# A nanobody against S-adenosylmethionine decarboxylase

The target is the S-adenosylmethionine decarboxylase proenzyme from Bacillales: MDTMGRHVISELWGCDFDKLNDMEFIEKTFVDAALKSGAEIREVAFHKFAPQGVSGVVIISESHLTIHSFPEHGYASIDVYTCGHLDPTIAADYIAEALGAQTRETIELPRGMGPIEIKQAKAL

The starting binder is a nanobody: QLQLVESGGGLVQAGGSLRLSCTASGSVRRQGWFRQGPGKEREFVAYIYVKDGLTYYADSVKGRFTISRDNAKNTLYLQMNSLKSEDTAVYYCAADSYNAPGTNVWGKGTRVTVSS

Computed backbone of the complex, before any changes:
């Protein structure tokens, strides 16, 4: 089935507080994830919030990878949106492991297919 | 405000080598290179993180380009070997500092032309 993009959204729970609060670690993790996926990076922008938490984006030729972390809850919201032949689960899995997620819930949305149908994804 | 000055661009034949330099006016957390070829969008080339020396490279340059720093001179280098016509681009130095981390400050760029 051809799509205009594959959009993975993951809820990462049980992550290490220190990793989720470390902007440089998260930035390196996302840069590495994008490169391991075969993506061409266009922009890298991350921000550390007070008193804690990180938000950021890696823009790639065919969409993006994003995060917002909540270290006080051991939780991070991530999304990996790729187009073309790229597999977004490569980066999503790498990020979840690097952040030390104990559990995760993942949905993959095929994009550009008309009405959006939300489907539950099994472990990726 | 962090300022970046690139130098070292020029004309080189395919298969040749060139070294780019980028001197920073202040403290740097990470520094690297992006490039923009004719009619193309800007793309990542390489980063180096100052404290631990870790480096990251785009797949298109792995094995051919080497990023390094002279911390005493606060200068970033990009050694470019085995140059190809596809490497023709304006090369932009990018960096941030610990005072304003996460978002790049950009140099004005230095042009590299690889002739066949």
């Amino acid at each position: 089935m051809d799509t205009m993009g594959r959009h993975v959204i993951s809820e990462l729970w049980g992550c290490d507080f220190d990793k989720l609060n470390d902007m440089e670690f998260i930035e390196k993790t996302f840069v590495d994830a994008a490169l391991k996926s075969g993506a061409e990076i266009r922009e890298v922008a991350f921000h550390k919030f007070a008193p804690q938490g990180v938000s950021g984006v890696v823009i790639i030729s065919e969409s993006h990878l994003t995060i917002h972390s909540f270290p006080e809850h051991g939780y991070a919201s991530i999304d990996v949106y790729t187009c073309g032949h790229l597999d977004p689960t490569i980066a999503a899995d790498y990020i979840a492991e690097a952040l030390g997620a104990q559990t995760r819930e993942t949905i993959e949305l095929p994009r550009g297919m008309g009405p959006i149908e939300i489907k539950q994804a099994k472990a990726l | 405000q962090l300022q970046l000055v690139e130098s070292g661009g020029g004309l080189v034949q395919a298969g040749g080598s060139l070294r780019l330099s980028c001197t920073a006016s202040g403290s740097v957390r990470r520094q690297g290179w992006f490039r923009q070829g004719p009619g193309k969008e800007r793309e990542f080339v390489a980063y180096i993180y100052v404290k631990d020396g870790l480096t990251y490279y785009a797949d298109s340059v792995k094995g051919r380009f080497t990023i390094s720093r002279d911390n005493a001179k606060n200068t970033l280098y990009l050694q470019m070997n085995s140059l190809k016509s596809e490497d023709t681009a304006v090369y932009y130095c990018a960096a941030d500092s610990y005072n304003a981390p996460g978002t790049n400050v950009w140099g004005k760029g230095t042009r590299v032309t690889v002739s066949s």

The site has a helical part, where target E24, E27, K28 and D32 lie among the nonpolar M23, V31 and L35, and a loop and strand running from target E40 to F46. Binder R29 and R30, in CDR1, form salt bridges with the helical glutamates, while residues in and around CDR2 cover the neighboring surface. The binder's framework residue F44 and CDR3 residue G102 make backbone hydrogen bonds to target I41 and F46, respectively. Numbering is sequential along each chain and follows no antibody scheme.

All structures and changes in binding described here are computed, not measured. Each variant is made from the working design, the best so far, and compared with it.

## CDR2 and the helical face

The first variant, Y49R with L54T, is strongly disfavored by the calculation. Binder Y49 ordinarily lies against target E24, E27 and K28 and hydrogen-bonds to E27, while binder L54 only grazes K28. The variant has no reliable modelled position on the target, and the two effects cannot be separated.

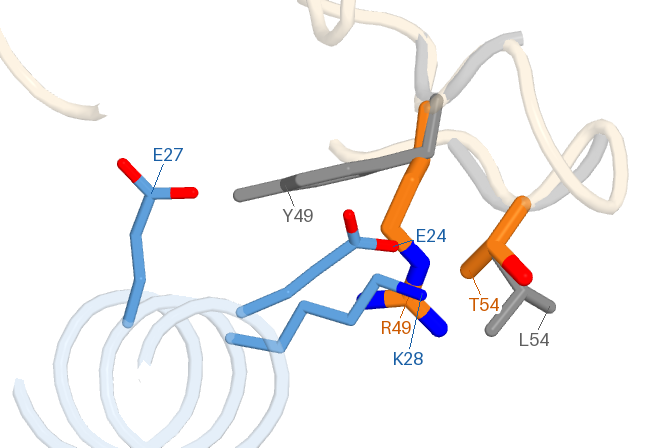
Y49R and L54T are overlaid on the earlier pose, with old side chains gray, new ones orange, and target E24, E27 and K28 blue. Dashes in these pictures mark polar contacts in a single prediction; some don't hold up in repeat predictions, and the text doesn't count them.

Y49F alone has a large negative predicted effect. Phenylalanine keeps the ring but lacks the hydroxyl that bonds to target E27. No dependable pose remains, which suggests that the starting design relies on that bond.

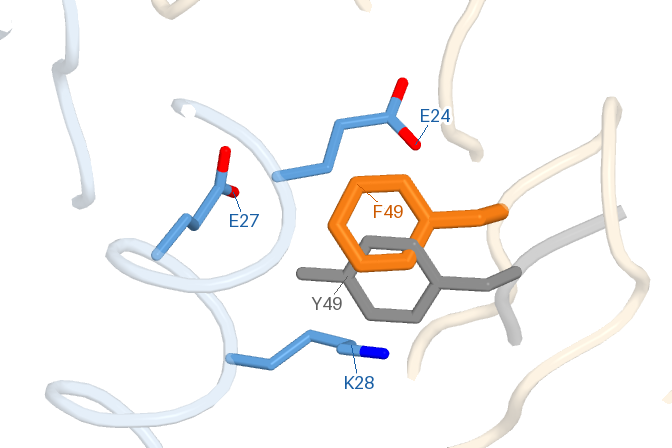
Y49F is shown beside target E24, E27 and K28.

Y56L is predicted to stabilize the complex and enters the working design. Just beyond CDR2, tyrosine spans target K28, V31, D32 and L35. Leucine covers only V31 and D32, but binder L54 now settles against target K28, so a better joint fit may outweigh the smaller footprint.

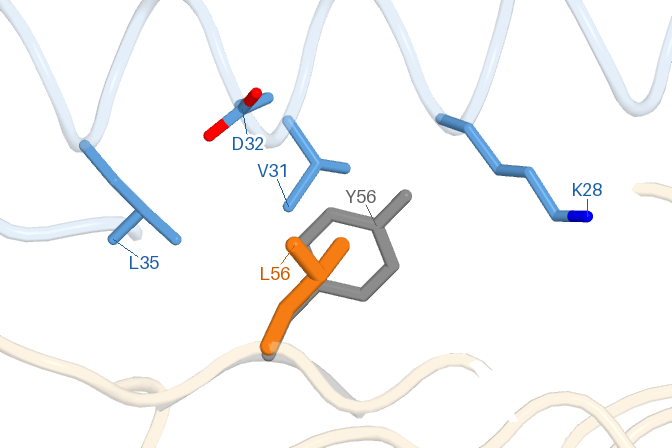
Y56L faces target K28, V31, D32 and L35.

## CDR1 and the acidic patch

Together, R30S, L56K and N104Y underperform badly in silico. Serine cannot keep the salt bridge from binder R30 to target E27, and lysine brings a charge to where leucine meets target V31. Binder N104 has only a glancing contact with target V44 to lose. No clear pose emerges to show which change matters.

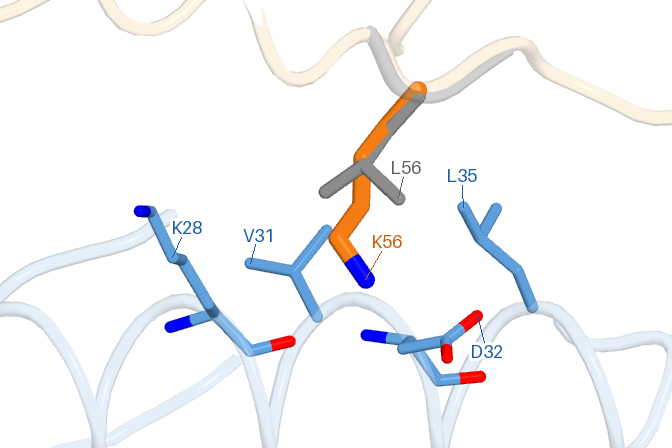
L56K is superimposed on the earlier pose near target K28, V31, D32 and L35.

For R30I, L56Y and T103F, the predicted effect is strongly negative. Isoleucine offers target E27 no countercharge, tyrosine returns to position 56, and a bulky ring replaces a threonine that skims target V44 and A45. The binder's placement becomes uncertain, plausibly in part through loss of the salt bridge.

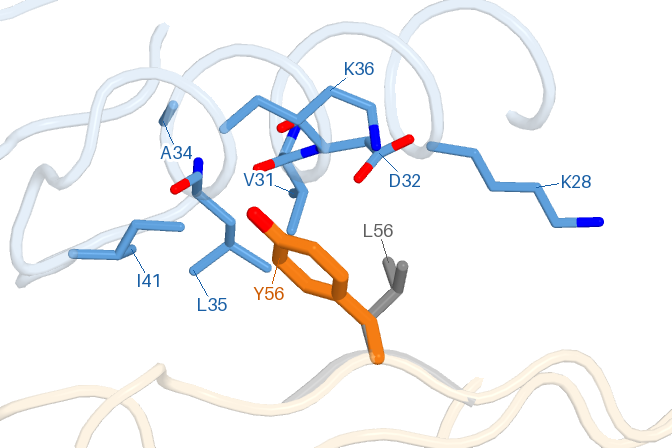
L56Y is set on the earlier pose among target residues including K28, V31, D32 and L35.

R29Y with T103I is predicted to destabilize the complex severely. Binder R29 pairs with both target E24 and E27, a role that neutral tyrosine cannot fill, whereas binder T103 is peripheral. The lost charge is the likelier cause, though there is no trustworthy structure to inspect.

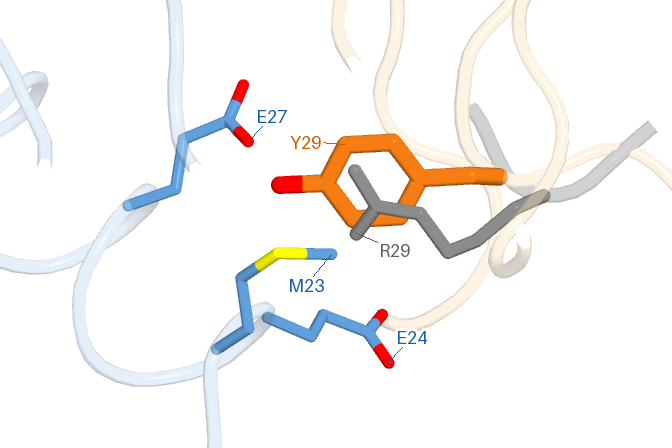
R29Y appears with target M23, E24 and E27.

The combination of R30L, Y49F and L56Y is heavily disfavored. Besides restoring tyrosine over target V31, it strips target E27 of two polar partners, an arginine and a hydroxyl. The calculation finds no convincing arrangement for the complex.

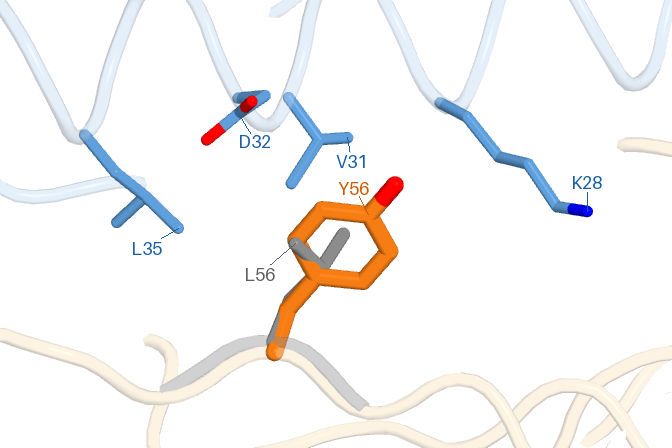
L56Y is placed on the earlier pose opposite target K28, V31, D32 and L35.

## Around target M23, E24 and K28

L54E with P101V underperforms by a wide margin in silico. In the working design, binder L54 rests on target K28 and binder P101 on target M23. Glutamate could in principle pair with the lysine, but no well-defined complex results. Losing proline may loosen CDR3, although either change could be responsible.

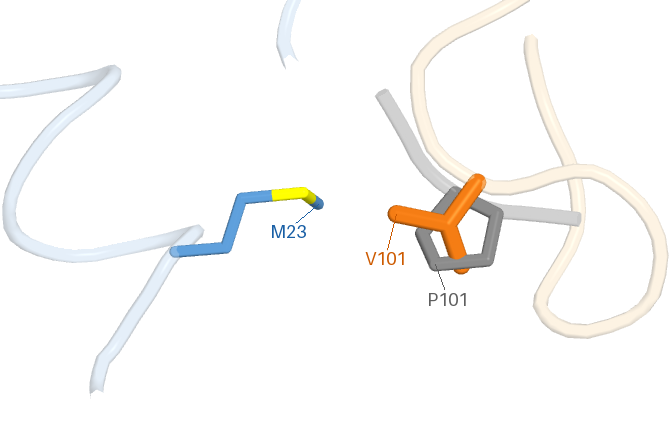
P101V is drawn next to target M23.

Y49F, now in the presence of binder L56, is again strongly disfavored. This time a pose is available: the ring still lies against target E24, E27 and K28, but the hydrogen bond to E27 is gone. Ring packing alone appears insufficient in this setting.

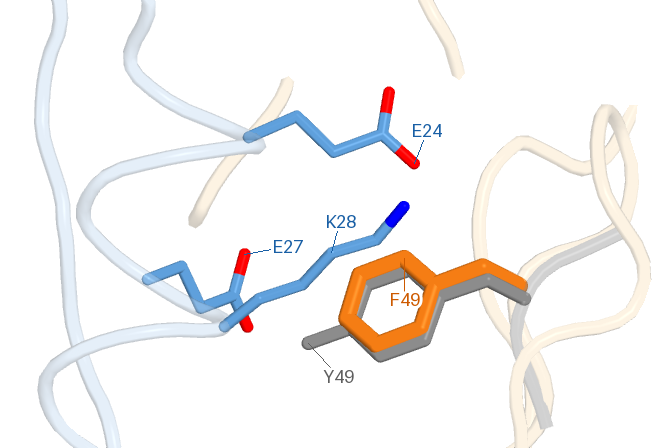
Target E24, E27 and K28 surround Y49F.

Combining Y49F, K51S and L56Y has a positive predicted effect, and all three pass into the working design. Binder K51 has no persistent partner, whereas S51 hydrogen-bonds to target E24. Binder F49 keeps the ring packing, and Y56 regains target K28 as binder L54 withdraws from it.

This variant differs from the first lone Y49F variant only by K51S, so that change accounts for the recovery. One reading is that the new hydrogen bond to target E24 compensates for the one lost at E27.

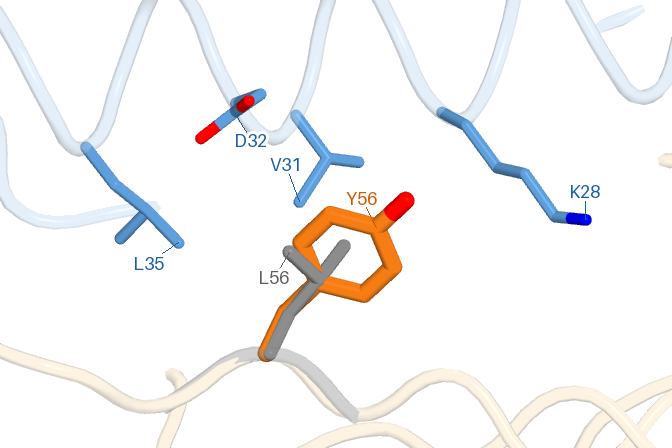
L56Y is shown against target K28, V31, D32 and L35.

S51E with G102V is predicted to be highly destabilizing. Glutamate replaces a hydrogen-bond donor with a negative charge beside target E24. Valine adds bulk where the backbone of binder G102 bonds to target F46, and may obstruct that close approach. Both explanations are tentative because the pose is unresolved.

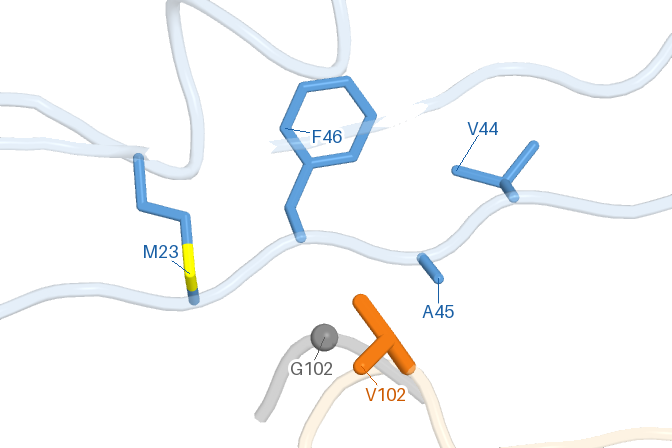
G102V appears with target M23, V44, A45 and F46.

The pair F49K and S51K is sharply disfavored by the calculation. It removes both the ring lying across the target helix and the hydrogen bond to target E24, leaving no credible pose. Positive charge near the glutamates seems a poor substitute for these specific contacts.

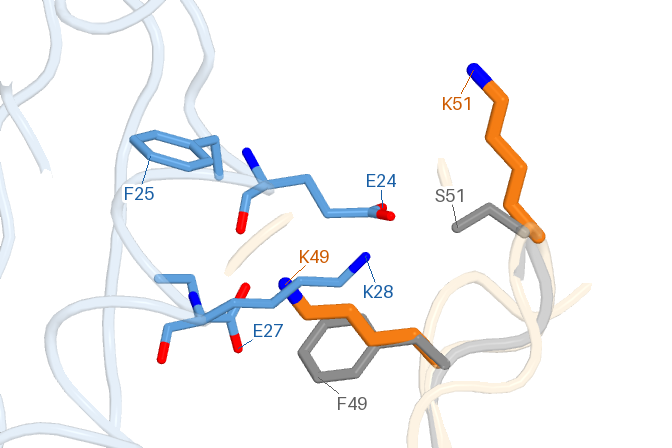
F49K and S51K are overlaid on the earlier pose by target E24, F25, E27 and K28.

## Around target V31 and D32

D52T, Y56F and N104R together have a large negative predicted effect. Binder D52 lies near the like-charged target E24 but also forms a salt bridge with target K28, so threonine gives up an attraction along with a repulsion. Position 56 loses its hydroxyl, and position 104 gains a charge near target V44. Without a reliable pose, the cost cannot be apportioned.

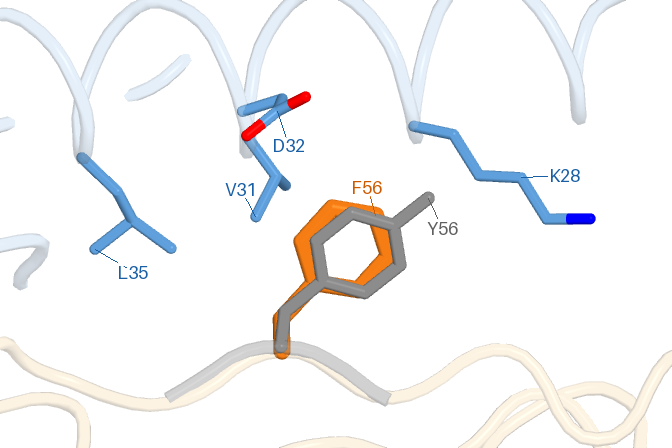
Y56F is superimposed on the earlier pose beside target K28, V31, D32 and L35.

Y47M with S51E underperforms in silico. Binder Y47 brushes target E27, V31 and V44, while methionine makes no lasting contact. Binder E51 confronts target E24 with a like charge in place of a hydrogen bond. That repulsion probably contributes, and renewed packing of binder L54 on target K28 does not offset the losses.

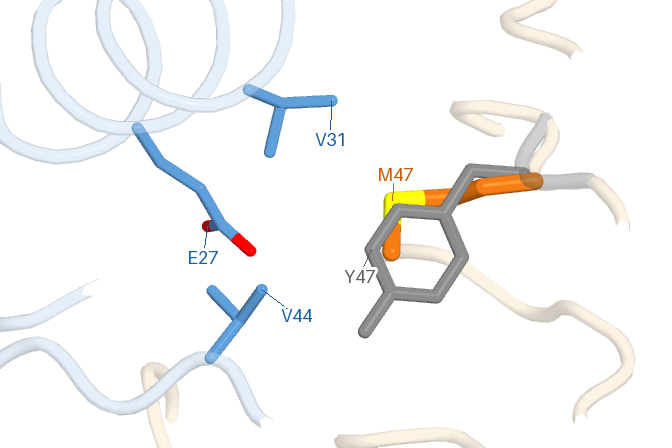
Y47M is drawn with target E27, V31 and V44.

L54T with Y56L is favored by the calculation and becomes the working design. Leucine again keeps target V31 and D32 while releasing K28, and binder T54 sits against that lysine, which L54 was scarcely reaching. This division of the surface resembles the earlier Y56L result, though the share due to threonine is unknown.

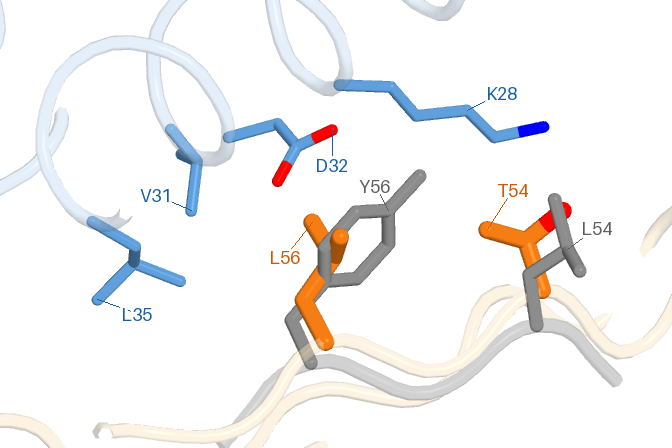
Y56L and L54T face target K28, V31, D32 and L35.

The triple change S51A, T54I and G102A is predicted to destabilize the complex greatly. Alanine at 51 cannot hydrogen-bond to target E24 through its side chain, isoleucine enlarges the residue against target K28, and a methyl group appears beside the backbone bond to target F46. Any of these might explain the absence of a settled pose.

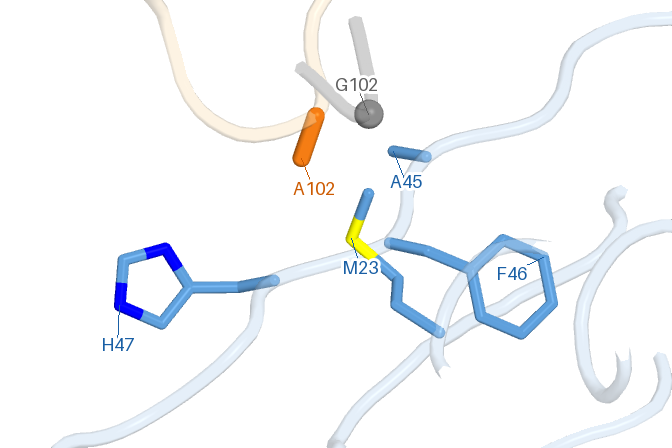
G102A is shown near target M23, A45, F46 and H47.

## The salt bridges to target E24 and E27

For R30N with L56I, the predicted effect is markedly negative. Asparagine lacks the reach and charge that pair binder R30 with target E27, and isoleucine alters the shape presented to target V31 and D32. As with the other variants that replace R30, the binder cannot be placed with confidence.

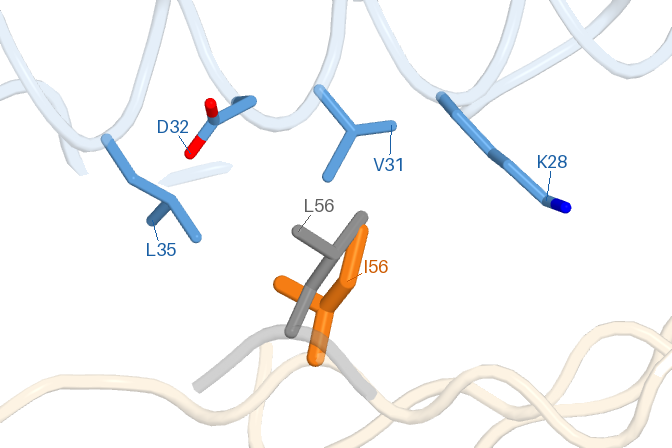
L56I appears opposite target K28, V31, D32 and L35.

R29K with S51F falls far below the working design in silico. Lysine shortens the side chain that bridges target E24 and E27, while phenylalanine replaces the small hydrogen-bond donor at E24 with a large nonpolar ring. No secure pose is found.

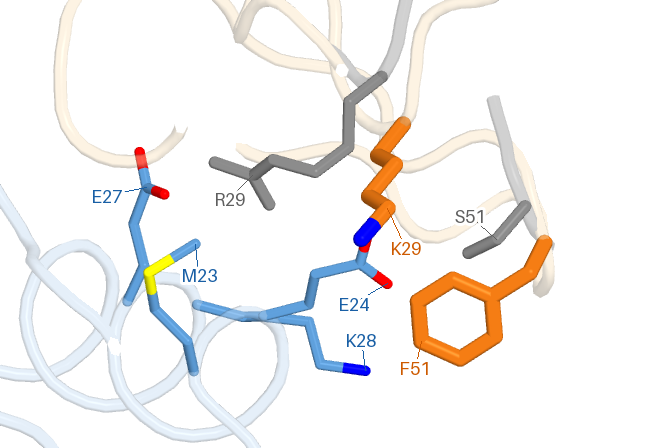
R29K and S51F are drawn with target M23, E24, E27 and K28.

R29K by itself is strongly disfavored by the calculation. Although the charge is conserved, both salt bridges vanish and lysine finds no stable partner. Binder R30 also loses its packing against target E27, and new packing of binder Y47 on target V31 does not compensate. Arginine's length and broad guanidinium group appear necessary to span the two glutamates.

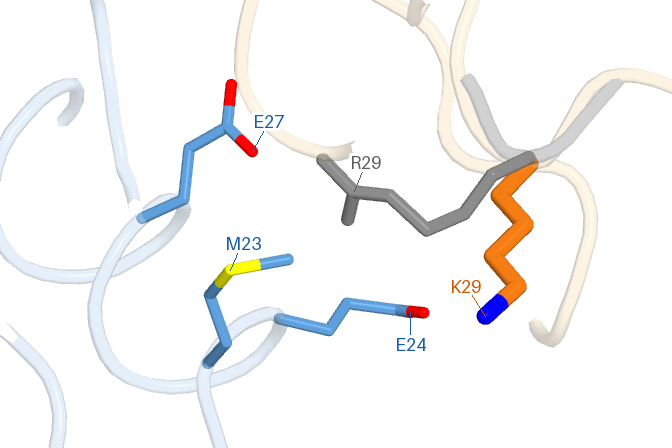
R29K is shown beside target M23, E24 and E27.

## The interface as a whole

The best design overall carries Y49F, K51S, L54T and Y56L: QLQLVESGGGLVQAGGSLRLSCTASGSVRRQGWFRQGPGKEREFVAYIFVSDGTTLYADSVKGRFTISRDNAKNTLYLQMNSLKSEDTAVYYCAADSYNAPGTNVWGKGTRVTVSS

It far outperforms the starting design in silico, and its interface is modelled with confidence.

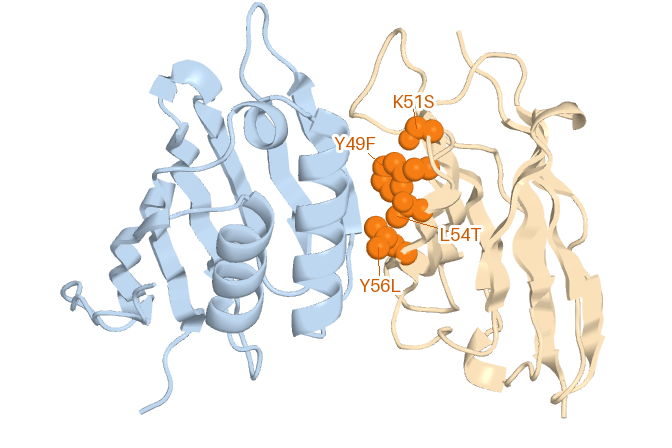
The final complex has the target in pale blue, the binder in pale orange, and side chains that differ from the start as orange spheres.

The predictions favor a binder that meets target E24 and E27 with arginines at positions 29 and 30. The evidence is direct at 29, where even lysine is disfavored, and comes only from combined changes at 30. They also favor an aromatic ring at 49 and a nearby hydroxyl directed at one of these glutamates. Phenylalanine at 49 fares well only alongside serine at 51, and tyrosine with that serine is untested. Farther along the helix, the preferred arrangement puts binder T54 against target K28 and binder L56 over target V31 and D32.

The remaining support is retained rather than individually tested. Binder D52 and E41 form salt bridges with target K28 and R42, respectively. Binder F44 covers target L35 and I41, binder P101 meets target M23, and the backbones of binder F44 and G102 bond to the target's loop and strand.

The calculations argue against replacing either arginine, placing a positive charge at 49, or putting a charged or nonpolar residue in place of S51. Added bulk at binder G102 is also suspect, though it is seen only in combination. On this target, predicted binding appears to depend on the reach and placement of polar groups more than on charge alone.